Mutations in a nanobody modelled against a CoA pyrophosphatase

A tryptophan set in a loop was the most distinctive residue of the site examined on the target, a CoA pyrophosphatase from Actinomycetota. Around it lay glycine- and proline-rich loops and several strands. The binder was a 122-residue nanobody (VHH). Nothing was measured in the laboratory: all structures and effects on binding were predicted by calculation.

Target sequence, possibly one domain of the protein: MARARGGHQHIPRPPHVEAGHPPPWSALDNGARAVDVERVRRAVKAAPPGRPLAPTAPGAQAAAVLVPVFEEDGLARLVLTRRSTDLPSHQGQVAFPGGKVHPGETSEAGALREAHEEVGIRPEEVDVVGPLEELATVAGGFVLAPFVGVLPGRPALVPNPGEVARVFDVAFADLLEAGVYHGERWELPGVGERPMHFFDIDGETVWGATARILHDLLVVVTSSLR

Starting nanobody: QVQLQESGGGLVQAGGSLRLSCAASGNIYRLLAGGWYRQAPGKERELVAGINLDGSADYADSVKGRFTISRDNAKNTVYLQMNSLKPEDTAVYYCAVVATGRDSPLHPYLYWGQGTQVTVSS

Residues were numbered sequentially along each chain, not by an antibody scheme. Each round mutated the best design so far, called the parent, and was compared with it. The starting nanobody had no reliably predicted position on the target.

(1) The combination p.Asp54Gly + p.Asp58Asn + p.Leu106Phe was favored by the calculation and became the parent. The nanobody now adopted a defined pose, in which Phe106 of CDR3 lay against target Gly98, Gly99 and Phe142. In CDR2, Gly54 made no consistent contact and Asn58 only grazed target Gly190. Glycines leave the backbone exposed, giving a flat ring a plausible resting place, but removing two negative charges could also have helped. No single mutation could be credited.

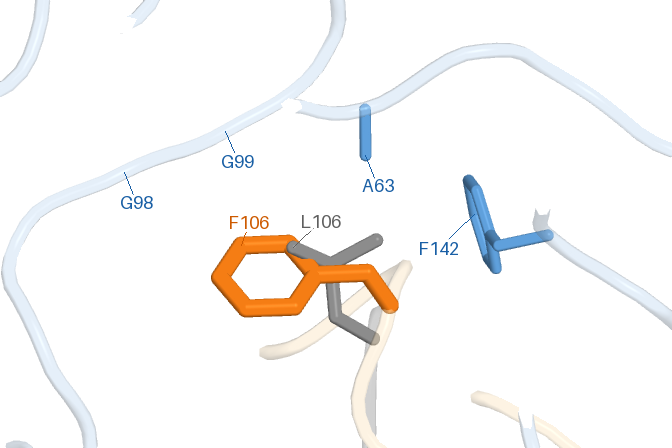
The p.Leu106Phe site, with the old side chain in gray, the new one in orange, and target Ala63, Gly98, Gly99 and Phe142 in blue. In every panel, a dashed line is a polar contact in that particular model; some don't hold up in repeat predictions, and the text doesn't count them.

(2) With p.Tyr29Phe in CDR1, computed binding went down, and the parent was kept. Tyr29 had packed against target Gln61 and Lys100 and hydrogen-bonded to both, whereas the mutant could not be placed reliably. Phenylalanine lacks only the hydroxyl, which suggested that this particular parent relied on those polar contacts.

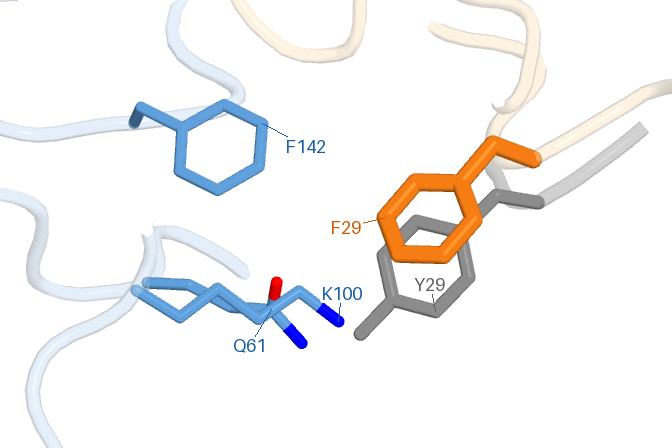
The p.Tyr29Phe site with target Gln61, Lys100 and Phe142.

(3) The CDR2 mutation p.Asn52Val scored far below the parent and was dropped. Asn52 had rested on target Gly190, and with valine no dependable pose remained. That modest contact hardly accounted for so large a loss. A branched, nonpolar side chain may have been a poor fit beside the exposed target backbone, or may have disturbed CDR2 itself.

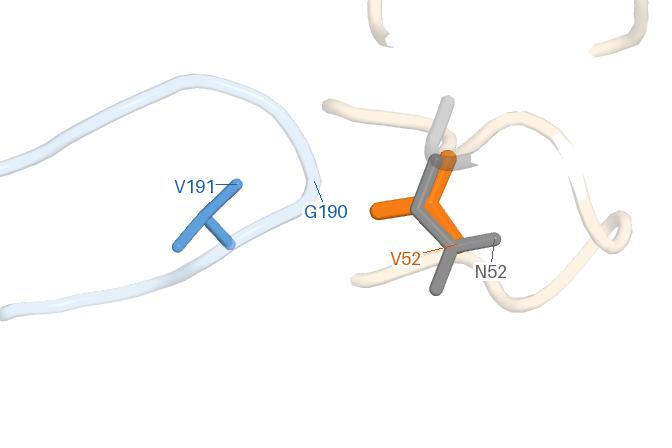
The p.Asn52Val site with target Gly190 and Val191.

(4) For p.Arg30Ile in CDR1, predicted affinity decreased, so the parent stood. Arg30 had hydrogen-bonded to the backbone of target Gly59, and the mutant had no well-defined pose. Isoleucine is shorter and has no side-chain donor, so it probably could not replace this link to the target loop.

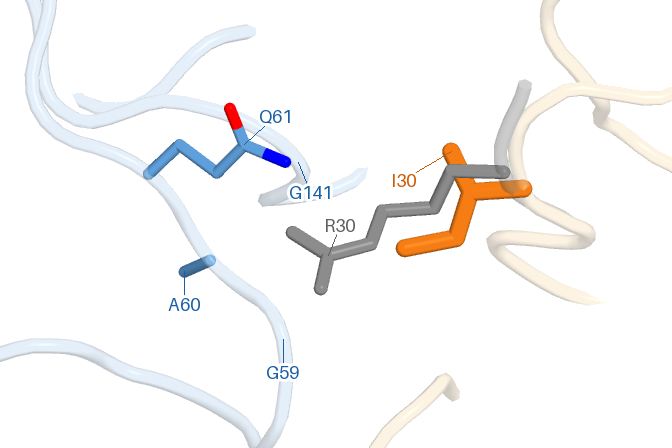
The p.Arg30Ile site with target Gly59, Ala60, Gln61 and Gly141.

(5) The mutation p.Asn52Lys was strongly disfavored by the calculation and was discarded. The packing of Asn52 on target Gly190 again gave way to an uncertain pose. Because lysine is polar, hydrophobicity alone could not explain both losses at this position. The short, compact shape of asparagine probably mattered too.

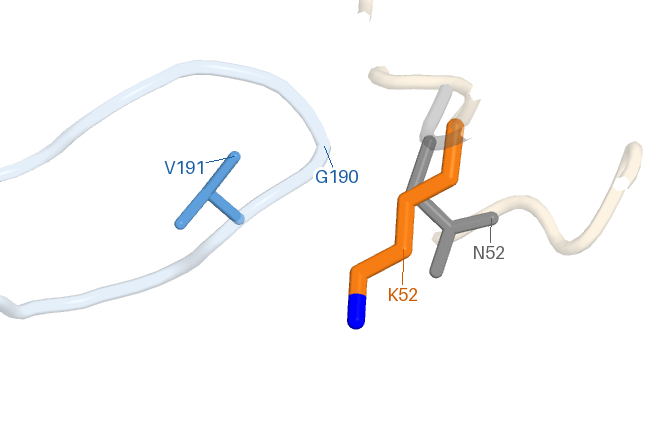
The p.Asn52Lys site with target Gly190 and Val191.

(6) With p.Pro108Trp in CDR3, predicted affinity increased sharply, and the mutant became the parent. Pro108 had only brushed target Thr137, but Trp108 packed against target Pro12, Val138, Ala139, Trp186, Leu188 and Trp207, the loop tryptophan. The large indole apparently filled a hydrophobic pocket that proline had left open. Elsewhere, framework Leu47 gained packing on target Glu187, while binder Tyr109 lost its packing on target Gln93.

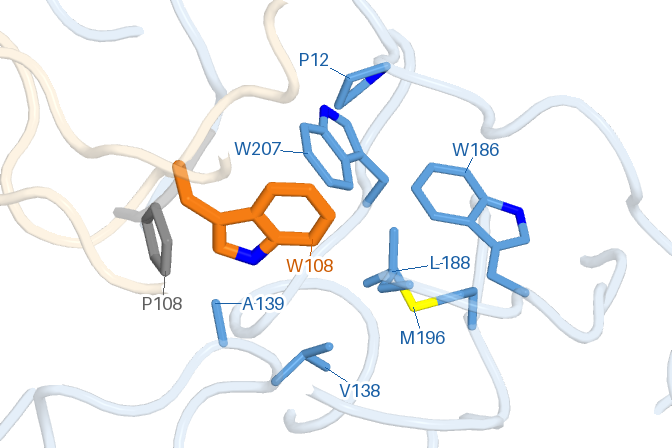
The p.Pro108Trp site with target Pro12, Val138, Ala139, Trp186, Leu188, Met196 and Trp207.

(7) The CDR3 mutation p.Asp103Arg scored about level with the parent and was not retained. Asp103 had sat close to the like charge of target Asp86, whereas Arg103 packed against that residue and formed a salt bridge with it. The contacts did not explain why this brought no gain, although surface salt bridges often barely repay the cost of displacing water.

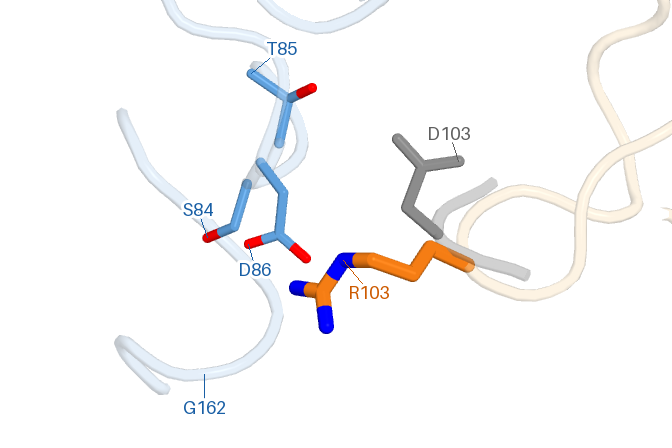
The p.Asp103Arg site with target Ser84, Thr85, Asp86 and Gly162.

(8) Under p.Tyr29Arg + p.Arg30Lys + p.Leu53Met, computed binding was essentially unchanged, and the parent remained. Arg29 lost the tyrosine's hydrogen bond to target Lys100 and found no stable partner. Lys30 hydrogen-bonded to the backbone of target Gly59, which Arg30 only skimmed in this parent. In CDR2, Met53 packed on target Gly59 and Gly140, where Leu53 had just reached Gly141. Binder His107 also gained packing on target Trp207. Gains and losses may have cancelled, or each may have been small.

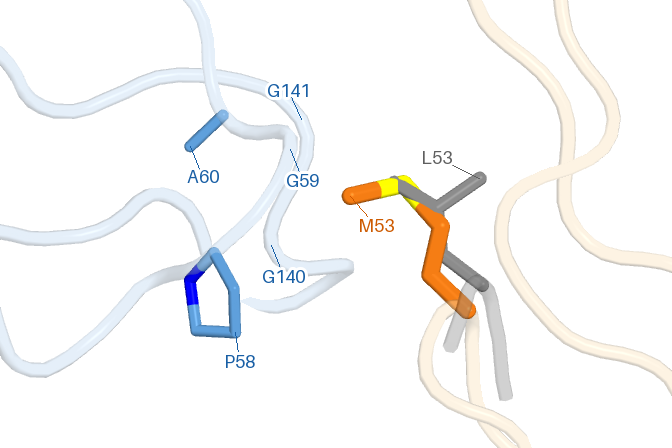
The p.Leu53Met site with target Pro58, Gly59, Ala60, Gly140 and Gly141.

(9) The CDR3 mutation p.Val98Leu scored above the parent and replaced it. Val98 had packed on target Pro189, whereas Leu98 reached Ala139 and Leu188, both of which also bordered binder Trp108. The longer side chain probably extended that hydrophobic cluster, outweighing the lost packing of binder Asn52 on target Gly190.

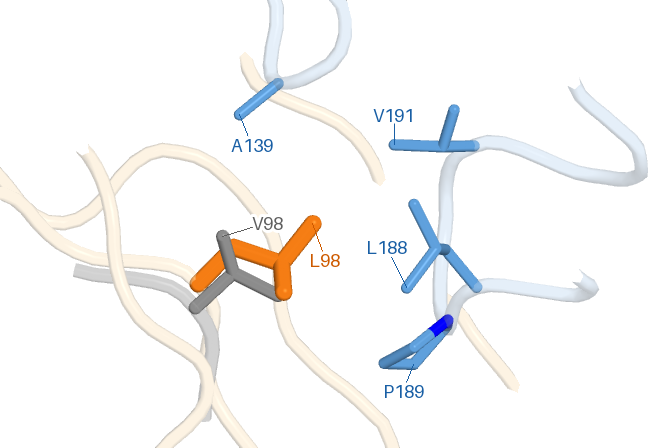
The p.Val98Leu site with target Ala139, Leu188, Pro189 and Val191.

(10) For p.Asn52Asp, predicted affinity stayed about the same, and the parent was kept. Both side chains made only glancing contact with target Gly190, and binder Leu98 gained packing on target Pro189. Aspartate closely matches asparagine in size and shape, which might explain why it was tolerated when valine and lysine, tested in an earlier parent, were not.

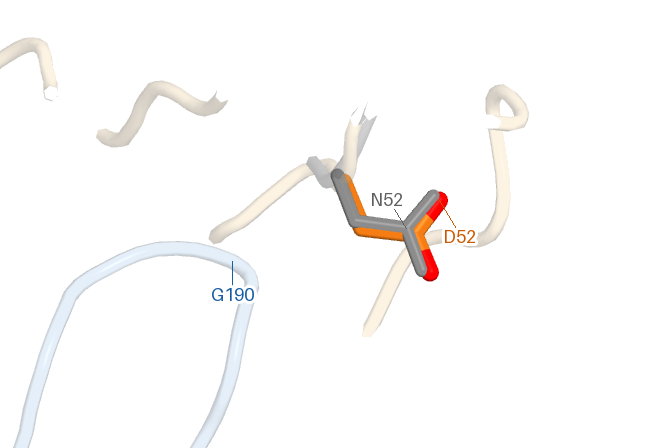
The p.Asn52Asp site with target Gly190.

(11) With p.Tyr29Phe + p.Asn52Asp + p.Asp103Arg, computed binding went up, and all three mutations were carried forward. Phe29 gave up the tyrosine's hydrogen bond and packing with target Lys100, while Asp52 remained at the fringe of target Gly190. Arg103 removed the like-charge pairing with target Asp86 and packed on Ser84 and Asp86. It hydrogen-bonded through its own backbone to target Arg83 and Asp86, and also bonded to the backbone of Gly162. Nearby, the backbone of binder Arg102 bonded to target Asp86, and binder Ser104 and Pro105 packed on target Gln93 and Phe142, respectively. Binder Leu98, Phe106 and Trp108 lost their respective contacts with target Leu188, Lys100 and Val138. None of these mutations had helped alone, so the gain seemed to depend on their combination or on the newer parent. A better-anchored CDR3 may have made the Tyr29 hydroxyl dispensable.

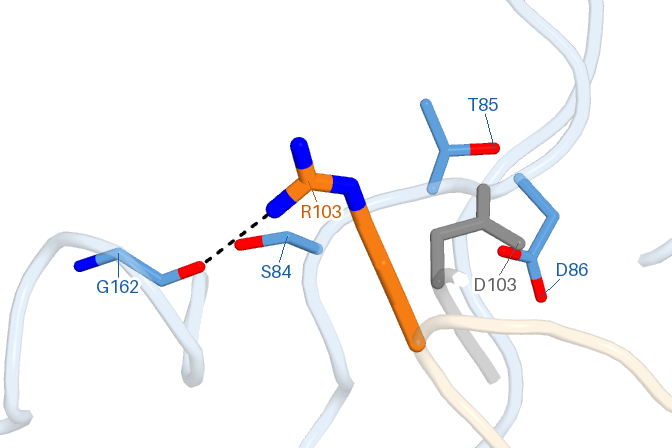
The p.Asp103Arg site with target Ser84, Thr85, Asp86 and Gly162.

(12) The set p.Leu32Val + p.Gly54Tyr + p.Leu98Pro was heavily disfavored by the calculation and was not kept. In CDR1, Val32 retained the leucine's contact with target Ala139 and added Gly140. Tyr54 packed on target Ala57 and Pro58 and bonded to the backbone of Thr56, where glycine had only grazed Pro58. Pro98, however, kept just light contact with target Ala139, on which leucine had packed, and with Pro189. Despite other gains, such as binder Arg45 on target Pro15, binder Arg30, Arg102 and Arg103 lost hydrogen bonds to target Gly141, Asp86 and Arg83, respectively. Proline may have distorted the base of CDR3, but its effect was not isolated.

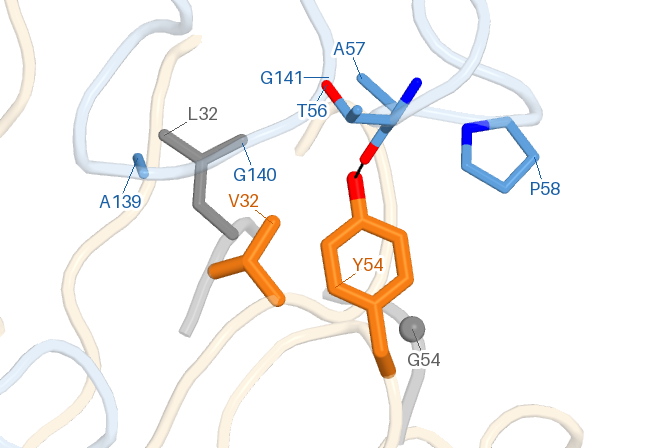
The p.Leu32Val and p.Gly54Tyr sites with target Thr56, Ala57, Pro58, Ala139, Gly140 and Gly141.

(13) With p.Phe106Trp, predicted affinity decreased, leaving the parent in place. Phe106 had packed on target Ala63, Val65, Gly99, Phe142 and Leu144. Trp106 added Ala95 and Gly98 but lost Phe142. Binder Trp108 regained target Val138, yet binder Arg102 and Arg103 lost their backbone hydrogen bonds to target Asp86, and Arg103 its packing there. The larger ring probably fitted only by shifting the neighbouring stretch of CDR3.

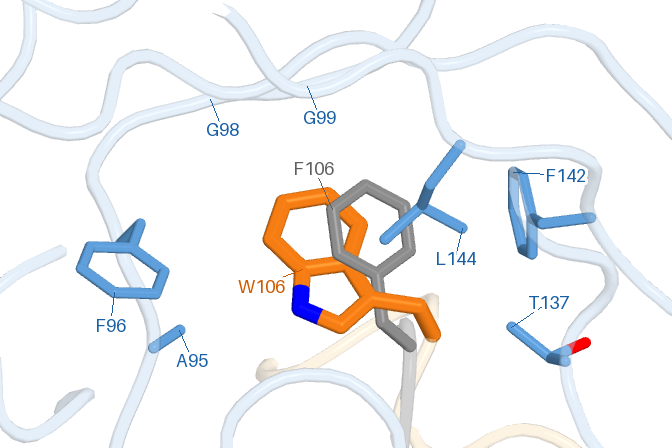
The p.Phe106Trp site with target Ala95, Phe96, Gly98, Gly99, Thr137, Phe142 and Leu144.

(14) The combination p.Leu32Gly + p.Gly35Asp + p.Leu53Glu scored far below the parent and was rejected. Leu32 had packed on target Ala139 and Leu53 on target Gly59, while Gly35 in CDR1 lay just within reach of target Pro189. The mutant had no trustworthy pose. Removing nonpolar side chains and placing acids beside uncharged loop residues could each have been costly, but the effects could not be separated.

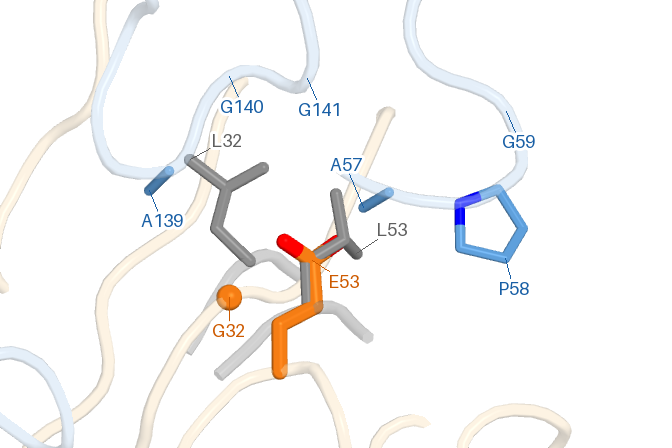
The p.Leu53Glu and p.Leu32Gly sites with target Ala57, Pro58, Gly59, Ala139, Gly140 and Gly141.

The best design came from round 11 and carried p.Tyr29Phe + p.Asn52Asp + p.Asp54Gly + p.Asp58Asn + p.Val98Leu + p.Asp103Arg + p.Leu106Phe + p.Pro108Trp. It scored far above the starting nanobody, and its interface was predicted with confidence.

Final sequence: QVQLQESGGGLVQAGGSLRLSCAASGNIFRLLAGGWYRQAPGKERELVAGIDLGGSANYADSVKGRFTISRDNAKNTVYLQMNSLKPEDTAVYYCAVLATGRRSPFHWYLYWGQGTQVTVSS

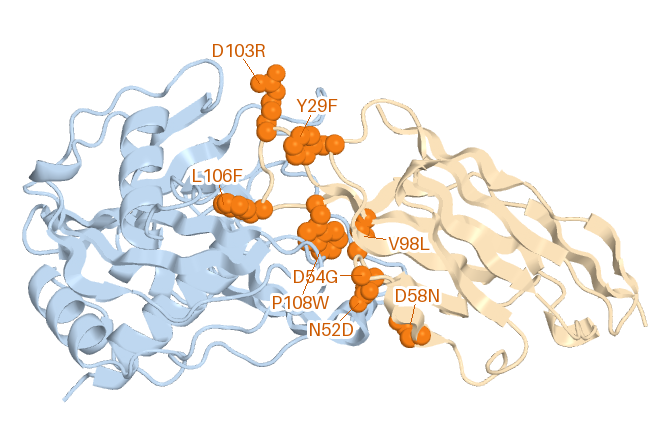
The final complex, with the target in pale blue, the binder in pale orange and side chains that differ from the start as orange spheres.

Overall, the predictions favored an interface carried by CDR3, with two aromatic anchors. Tryptophan at 108 suited the pocket lined by target Pro12, Trp186, Leu188 and Trp207, and phenylalanine at 106 suited the strand surface around target Val65, Phe142 and Leu144. Leucine at 98 added nonpolar packing on target Ala139. Binder residues 102 to 104 and Tyr109 hydrogen-bonded to target Asp86, with arginine at 103 favored only as part of a combination. In supporting roles, the predictions preferred a long hydrogen-bond donor at 30, near target Gly59, and a short polar residue at 52. They weighed against tryptophan at 106, isoleucine at 30, and valine or lysine at 52. Proline at 98, acids at 35 and 53, and shorter side chains at 32 also looked best avoided, although these were tested only in combinations.